Variants of a minibinder against a BrnT family toxin

The target was a BrnT family toxin from Pseudomonadota.

Target sequence: MTSPLLTWDEDKNLSNQRKHGLSFEIAARVFIDPFHLSVQDRIEDGEQRWQTVGQIDGLAVVLVAHTFTEEGPLDEPVEVIRIISARPATRKERKRYEEG

Starting binder sequence: SPEEAKQRAVAQLLRDFSPLEKRAEELLALSDSPEISALLAYVIKRIRDRKAILRAGGVSFQVVSNFQTIVKNVADFLEAKHAEILRQKAAANQ

The predicted pose of the binder on its target:
């Protein structure tokens, strides 16, 4: 019912901006895209790793690597997404996003 | 059987997407905001593309699962846009 809490490591955010020209603040908009596609990559150290492809502001298609966890009391859990990295989608990833 | 379940889900997806398409068209007609109108036109196109994919057949279980999530997300998105349109109209009448 509620939107997930978005979080990240600020040092990784700054590194991502240097590498890809894309801040995590901007990349987070991928989750507003109602057509975004999320694929579970694997579970590592008890943590689910995901890749989400989506369009930002109707223009750019990006791939966001992130975790997904539920935190807080069992009767009021909060979904938490932690962004790990974000970059422009490759041609293959854009095609997958467009086709489904 | 799993194939029969997939075909039922495809049929249900088509039934779910059609009212969302109509809803997006209604909101487009209601909107006076060029930004919201462009976004709604984009949503309508994306819904139509997905209906075409479903009608062409041969979709995987993964595509069905993705589209089921998209139906929910689009429904929520459209109601958020409806609320935004109404707020803009109320502000314009002040």

All structures and binding effects here were computed with a model, not measured.

1. The first design, Arg46Phe/Ile53Asn in the binder's helix 2, scored below the starting sequence. Arg46 had lain against target Phe35 and Tyr97 and hydrogen-bonded to the Tyr97 backbone. Phenylalanine kept both contacts but had no side-chain donor for that bond. Asn53 exchanged packing against target Glu99 for a hydrogen bond to its backbone. Either mutation could have been responsible, and the start remained the parent sequence.

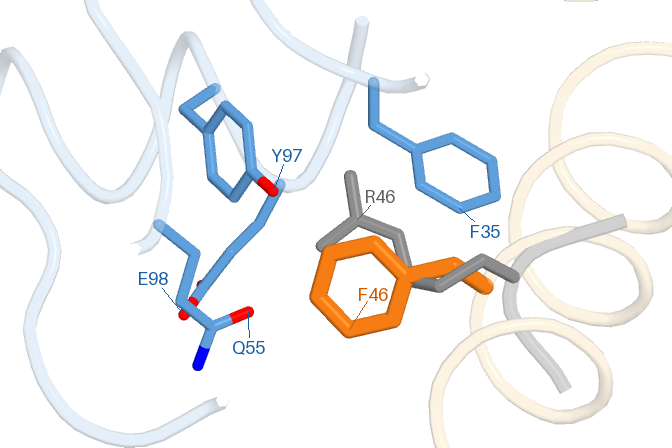
Arg46Phe, with the old side chain in gray, the new one in orange and target Phe35, Gln55, Tyr97 and Glu98 in blue. Throughout, dashed lines are the polar contacts of just the one model drawn; the discussion ignores those that don't recur across predictions.

2. With Arg46His/Phe67Tyr, the modelled interface improved. His46 retained only the contact with target Phe35. In helix 3, Phe67 had touched target Gly100, while Tyr67 also reached Glu99 and hydrogen-bonded to its backbone, presumably through the added hydroxyl. Binder Ile47 also came into contact with target Phe35. The credit could not be divided between the two mutations, and both entered the parent sequence.

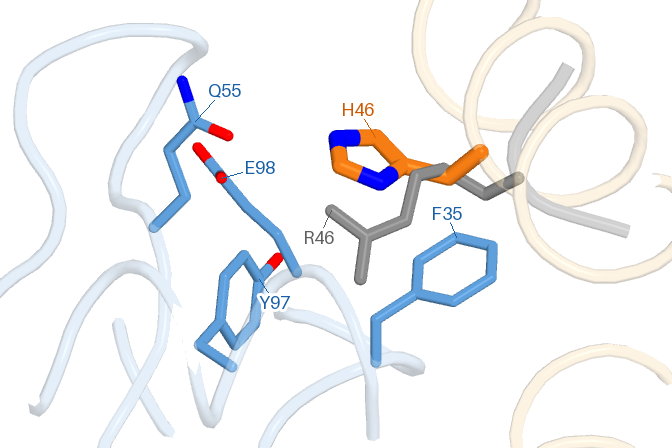
Arg46His beside target Phe35, Gln55, Tyr97 and Glu98.

3. Ile53Gln/Ile70Val was predicted to bind much more weakly than the parent sequence and was dropped. Like asparagine before it, Gln53 bonded to the backbone of target Glu99 but gave up the isoleucine's packing. Val70, in helix 3, still met target Phe35, with one carbon fewer. Reduced nonpolar contact at one or both sites was a plausible cause.

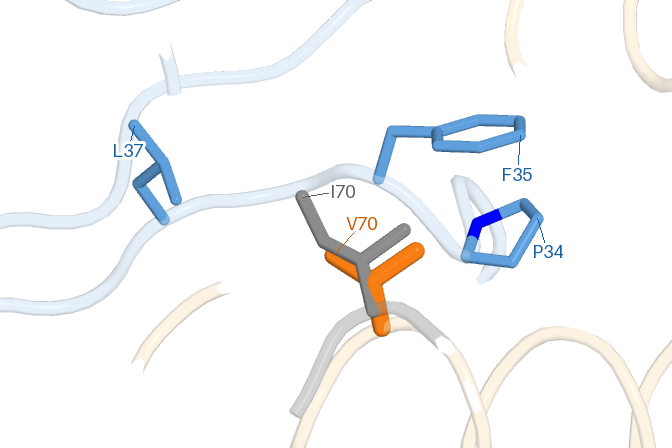
Ile70Val with target Pro34, Phe35 and Leu37.

4. Computed binding went down with Val43Leu, in helix 2, so valine stayed. Both side chains rested against target Phe35, and the contacts alone did not explain the difference. The longer leucine may have fitted less comfortably beside a ring already surrounded by binder residues.

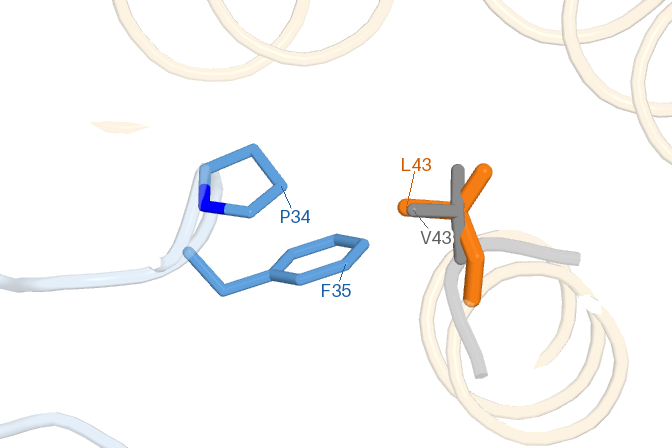
Val43Leu next to target Pro34 and Phe35.

5. Val63Ala, in helix 3, scored about level with the parent sequence and was not adopted. Valine had only grazed target Glu99 and Gly100, and alanine still brushed Gly100. Removing two methyl groups probably mattered little because they had buried so little of the target.

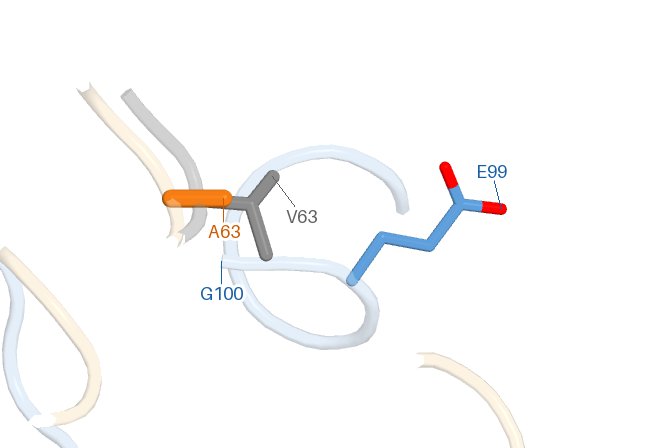
Val63Ala near target Glu99 and Gly100.

6. The next design carried Asn66Ser/Asn73Asp, both in helix 3, and its modelled interface deteriorated sharply. Asn66 had contacted target Leu37 and Gly100 and bonded to the Gly100 backbone, while Asn73 had sat against target Pro34. The mutant could not be placed reliably on the target, so its contacts were unknown. Serine's shorter reach or aspartate's charge might have been at fault, and neither was kept.

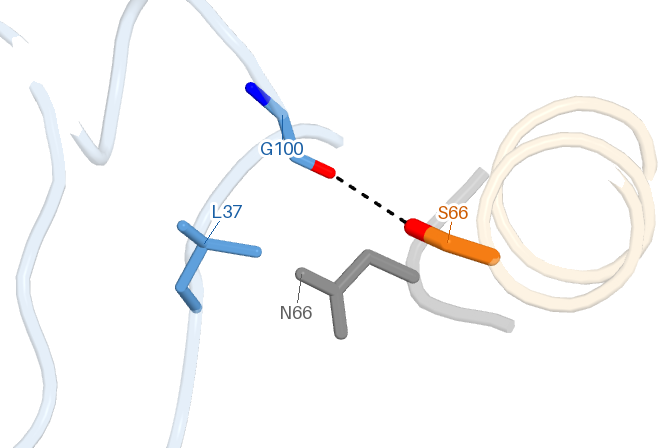
Asn66Ser with target Leu37 and Gly100.

7. His46Trp was expected to be a far weaker binder than the parent sequence and was discarded. Histidine had leaned on target Phe35, but the model gave no trustworthy arrangement for the tryptophan complex. As the only mutation, it accounted for the drop, although crowding by the larger indole ring was only a guess at the mechanism.

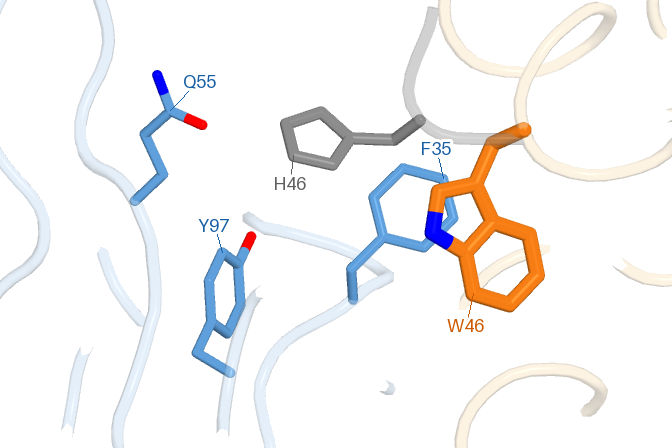
His46Trp alongside target Phe35, Gln55 and Tyr97.

8. Val43Ile/Arg50Ile, both in helix 2, scored far below the parent sequence, which stayed as it was. Both positions remained in contact with target Phe35, and binder His46 gained a contact with target Tyr97. However, Arg50 had also hydrogen-bonded to the Tyr97 backbone, which an isoleucine side chain cannot do. That loss was a likely contributor, though extra bulk at binder position 43 could have added to it.

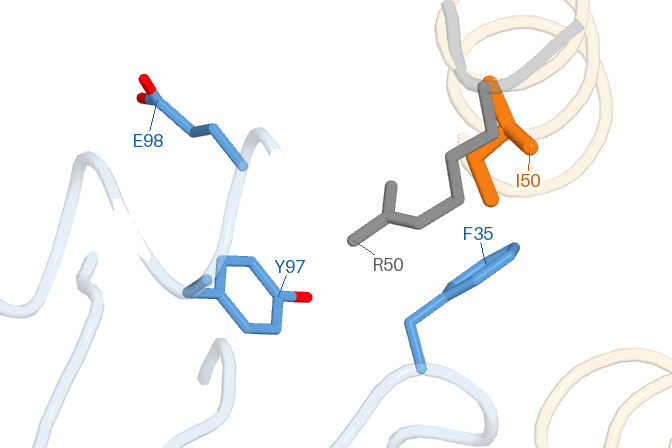
Arg50Ile with target Phe35, Tyr97 and Glu98.

9. For Ile53Lys/Asn66Thr, computed binding fell steeply. Lys53 kept the contact with target Glu99 and added a bond to the Glu98 backbone, and binder Tyr42 newly touched target Asp33. Thr66, however, lost the bond to target Gly100 and only skimmed that residue and Leu37. The losses at binder position 66 may have outweighed the gains, and the pair was set aside.

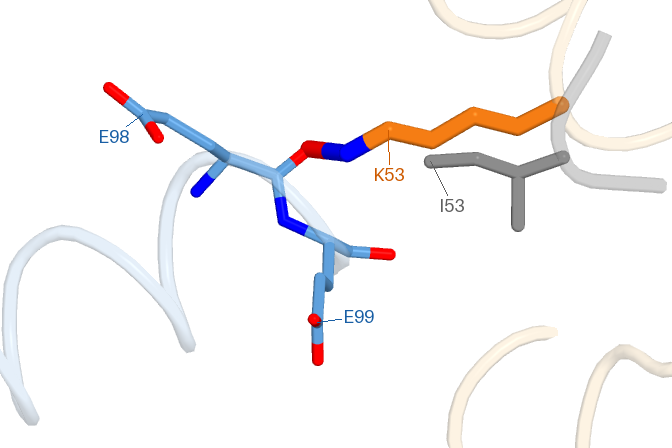
Ile53Lys beside target Glu98 and Glu99.

10. Ala38Arg/Tyr42Leu, in helix 2, was predicted to bind more tightly and became the parent sequence. Ala38 had made no lasting contact, whereas the long arginine reached the backbone of target Asp57 with a hydrogen bond. Tyr42 had lain against target Phe35 and Gln55 and bonded to Gln55 and Tyr97. Leu42 touched target Gly58 instead, and binder His46 picked up a bond to Gln55. The new bonds may have made up for the tyrosine's, but neither mutation was tested alone.

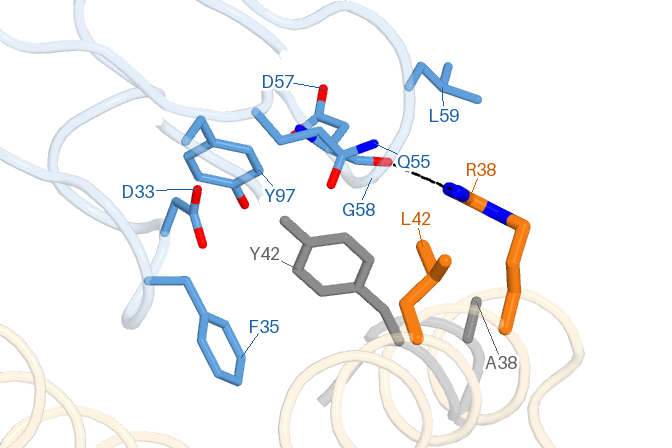
Ala38Arg/Tyr42Leu among target residues including Phe35, Gln55, Asp57, Gly58 and Tyr97.

11. With His46Trp/Asp76Met, the modelled interface deteriorated greatly, and neither mutation was retained. Trp46 lay against target Phe35 and Gln55 but lacked histidine's hydrogen bond to Gln55. In helix 3, Met76 made only glancing contact with target Met1, which Asp76 had touched more fully. Tryptophan was the likelier cause, given its effect alone in design 7.

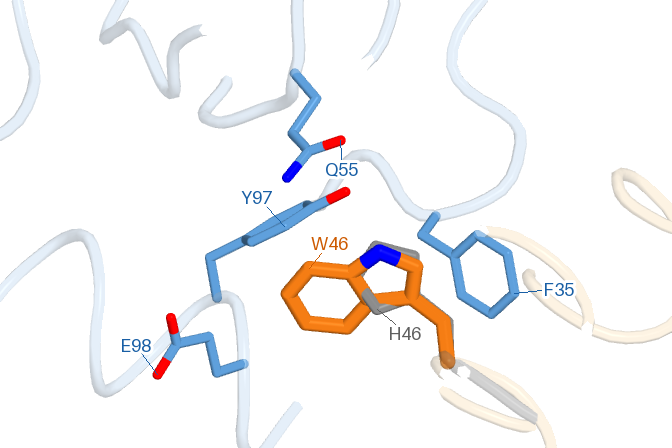
His46Trp with target Phe35, Gln55, Tyr97 and Glu98.

12. Arg50Lys/Asn66Ile was expected to be a much weaker binder and was dropped. Lysine preserved the charge and the contact with target Phe35, but not arginine's bonds to the backbones of Tyr97 and Glu98. Ile66 lost the bond to target Gly100 and hardly reached it or Leu37. Elsewhere, binder His46 lost its bond to target Gln55, and binder Ile53 and Tyr67 no longer nestled against target Glu99. This suggested that one or both replaced residues had helped seat the target's C-terminal end.

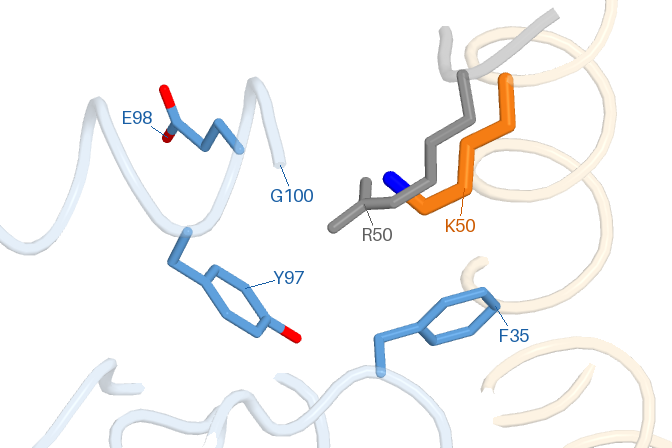
Arg50Lys near target Phe35, Tyr97, Glu98 and Gly100.

13. Arg50Val scored far below the parent sequence, so arginine stayed. Valine still touched target Phe35 but could not bond to the Tyr97 and Glu98 backbones. Again, binder His46 lost its bond to target Gln55, and binder Tyr67 its packing against target Glu99. This single mutation isolated the importance of Arg50, whose long side chain and multiple donors probably suited the backbone carbonyls near the end of the target's helix.

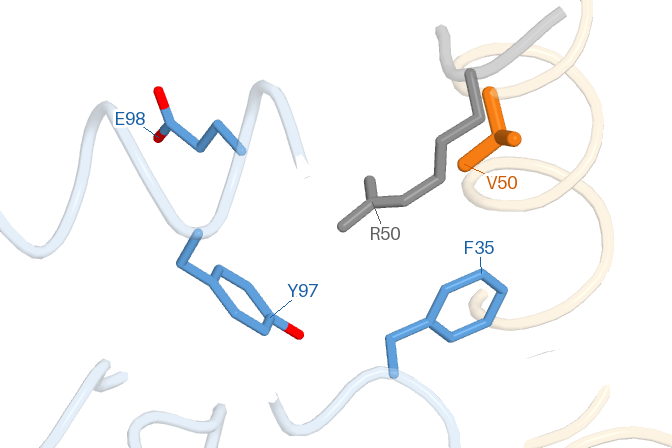
Arg50Val beside target Phe35, Tyr97 and Glu98.

14. Ile70Leu/Asp76Ser lowered computed binding and was not carried forward. Leu70 stayed against target Phe35, Ser76 lost the contact with target Met1, and binder Asn73 gained a bond to the backbone of target Pro34. Leucine's different branching may have matched the aromatic ring less well, although this design could not separate that from the change at binder position 76.

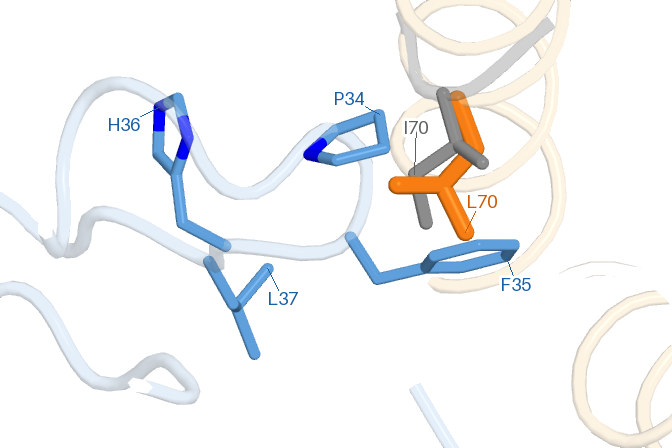
Ile70Leu with target Pro34, Phe35, His36 and Leu37.

15. Asp76His left computed binding essentially unchanged, and the parent sequence was retained. As with serine, the contact with target Met1 disappeared and binder Asn73 bonded to the backbone of target Pro34. The same contact changes came at no apparent cost here, which pointed to Leu70 as the more probable liability in design 14.

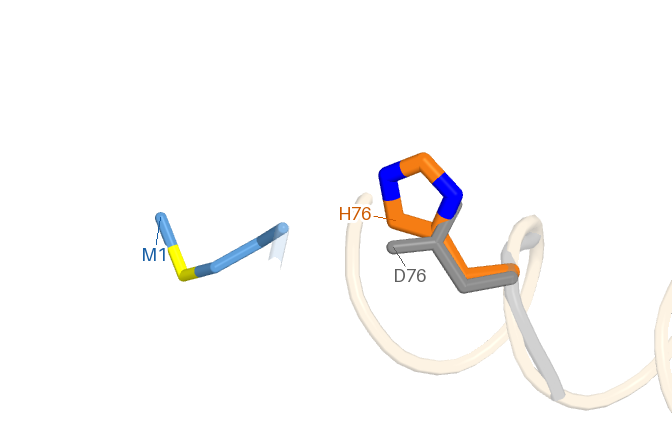
Asp76His and target Met1.

16. Leu42Asn scored above the parent sequence and replaced it. Asparagine kept leucine's contact with target Gly58 and added a hydrogen bond to Gln55, while binder His46 gained a contact with target Tyr97. A compact amide seemed to suit this site, offering the glutamine a polar partner while perhaps leaving room for the histidine one helical turn away.

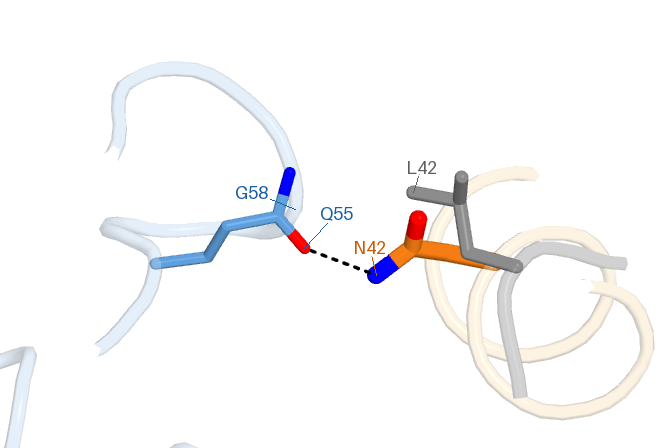
Leu42Asn next to target Gln55 and Gly58.

17. The design with Leu39Pro was predicted to bind more weakly, and leucine was kept. Leu39 had rested against target Asp57, whereas proline made no persistent contact. Proline also lacks the backbone NH used in helical hydrogen bonding, so it may have disturbed helix 2. A bond gained between binder Arg50 and the backbone of target Glu98 was apparently not enough to compensate.

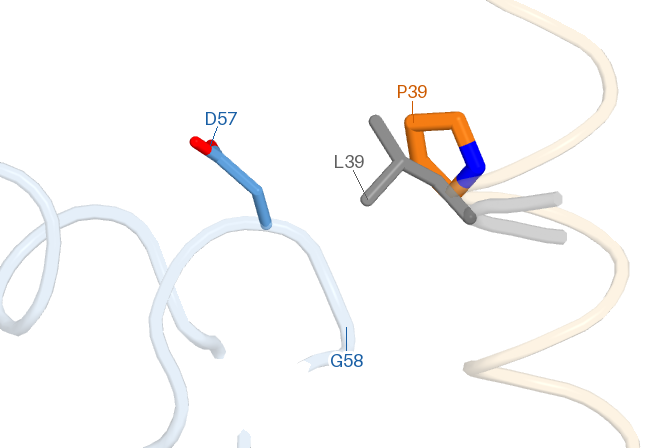
Leu39Pro near target Asp57 and Gly58.

18. Computed binding dropped a long way with Ile47Thr/Phe77Gln, and the pair was rejected. In helix 2, Thr47 only brushed target Phe35, where isoleucine had sat closely. In helix 3, Phe77 had covered target Ile32 and Pro34. Glutamine kept the Pro34 contact but traded packing against Ile32 for a bond to its backbone. Binder His46 also lost touch with target Tyr97. Both mutations put polar groups against a nonpolar patch, which probably cost more than the new bond returned.

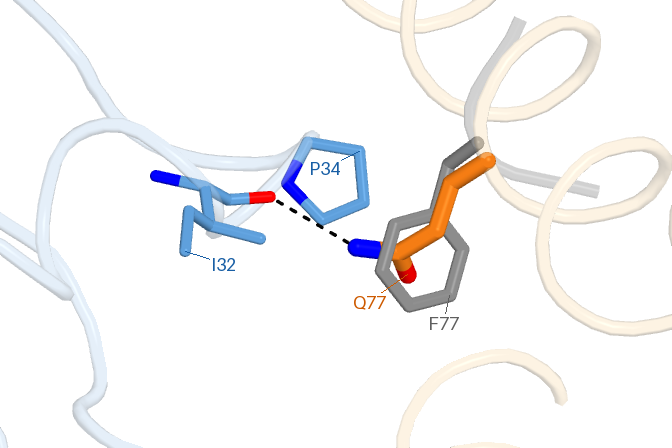
Phe77Gln with target Ile32 and Pro34.

19. Val63Gly/Asn73Phe scored far below the parent sequence and was not kept. Binder position 63 remained at the fringe, grazing target Gly100 in place of Glu99. Phe73 touched target Pro34 and His36 but lost asparagine's bond to the Pro34 backbone. Binder Arg50 left target Phe35 and instead lay against Glu98, bonding to its backbone. The lost bond, that rearrangement or glycine's tendency to loosen a helix could each have contributed.

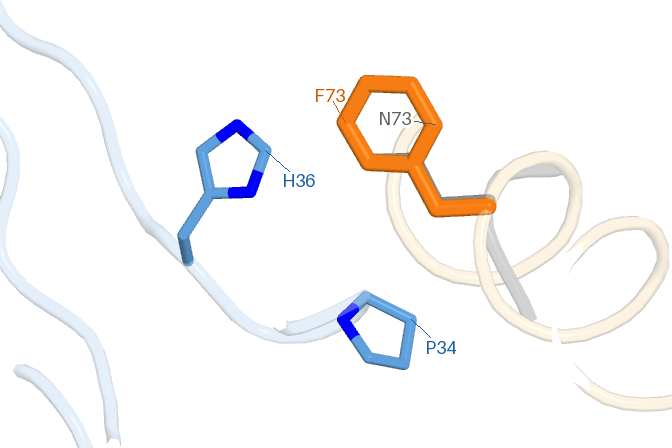
Asn73Phe beside target Pro34 and His36.

The best sequence overall was design 16, which differed from the start by Ala38Arg/Tyr42Asn/Arg46His/Phe67Tyr. It was predicted to bind much more tightly than the start, and its interface was modelled with confidence.

Final binder sequence: SPEEAKQRAVAQLLRDFSPLEKRAEELLALSDSPEISRLLANVIKHIRDRKAILRAGGVSFQVVSNYQTIVKNVADFLEAKHAEILRQKAAANQ

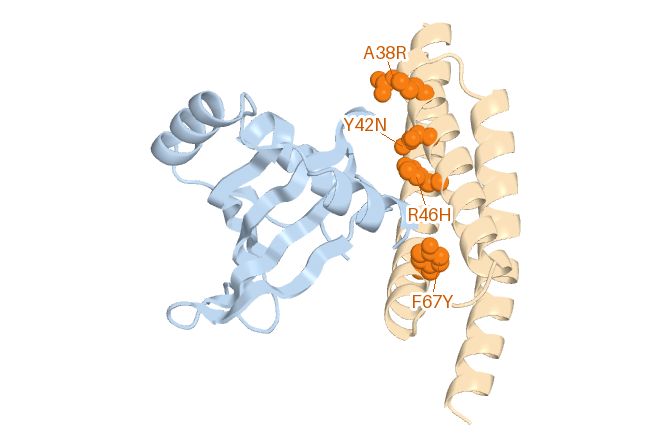
The whole final complex, with the target in pale blue, the binder in pale orange and the side chains that differ from the start as orange spheres.

The predictions favored a close nonpolar fit around target Ile32, Pro34 and Phe35. Binder Val43, His46, Ile47, Arg50, Ile70 and Val74 surrounded the Phe35 ring, while binder Asn73, Val74 and Phe77 met Pro34, with Phe77 extending to Ile32. Shape appeared to matter as well as hydrophobicity, since even Val43Leu lowered computed binding.

Around that patch, they favored side chains able to hydrogen-bond to the target's backbone: binder Arg50 to Tyr97, Asn66 to Gly100, Tyr67 to Glu99 and Asn73 to Pro34. The evidence was clearest for Arg50, as the others were changed only in pairs. Target Gln55 was best served by the modestly sized polar residues Asn42 and His46, while binder Leu39 and Ile53 supplied aliphatic contacts to target Asp57 and Glu99. Binder Arg38 was carried along but was not among the final steady contacts, so its contribution remained uncertain.

The changes to avoid, by these predictions, were tryptophan at binder position 46, proline at 39, extra bulk at 43 and replacement of Arg50. Paired mutations also argued, less directly, against polar residues at 47, 53 and 77 and against altering Asn66, Ile70 or Asn73. Alanine at 63 and histidine at 76 were tolerated, with no predicted gain.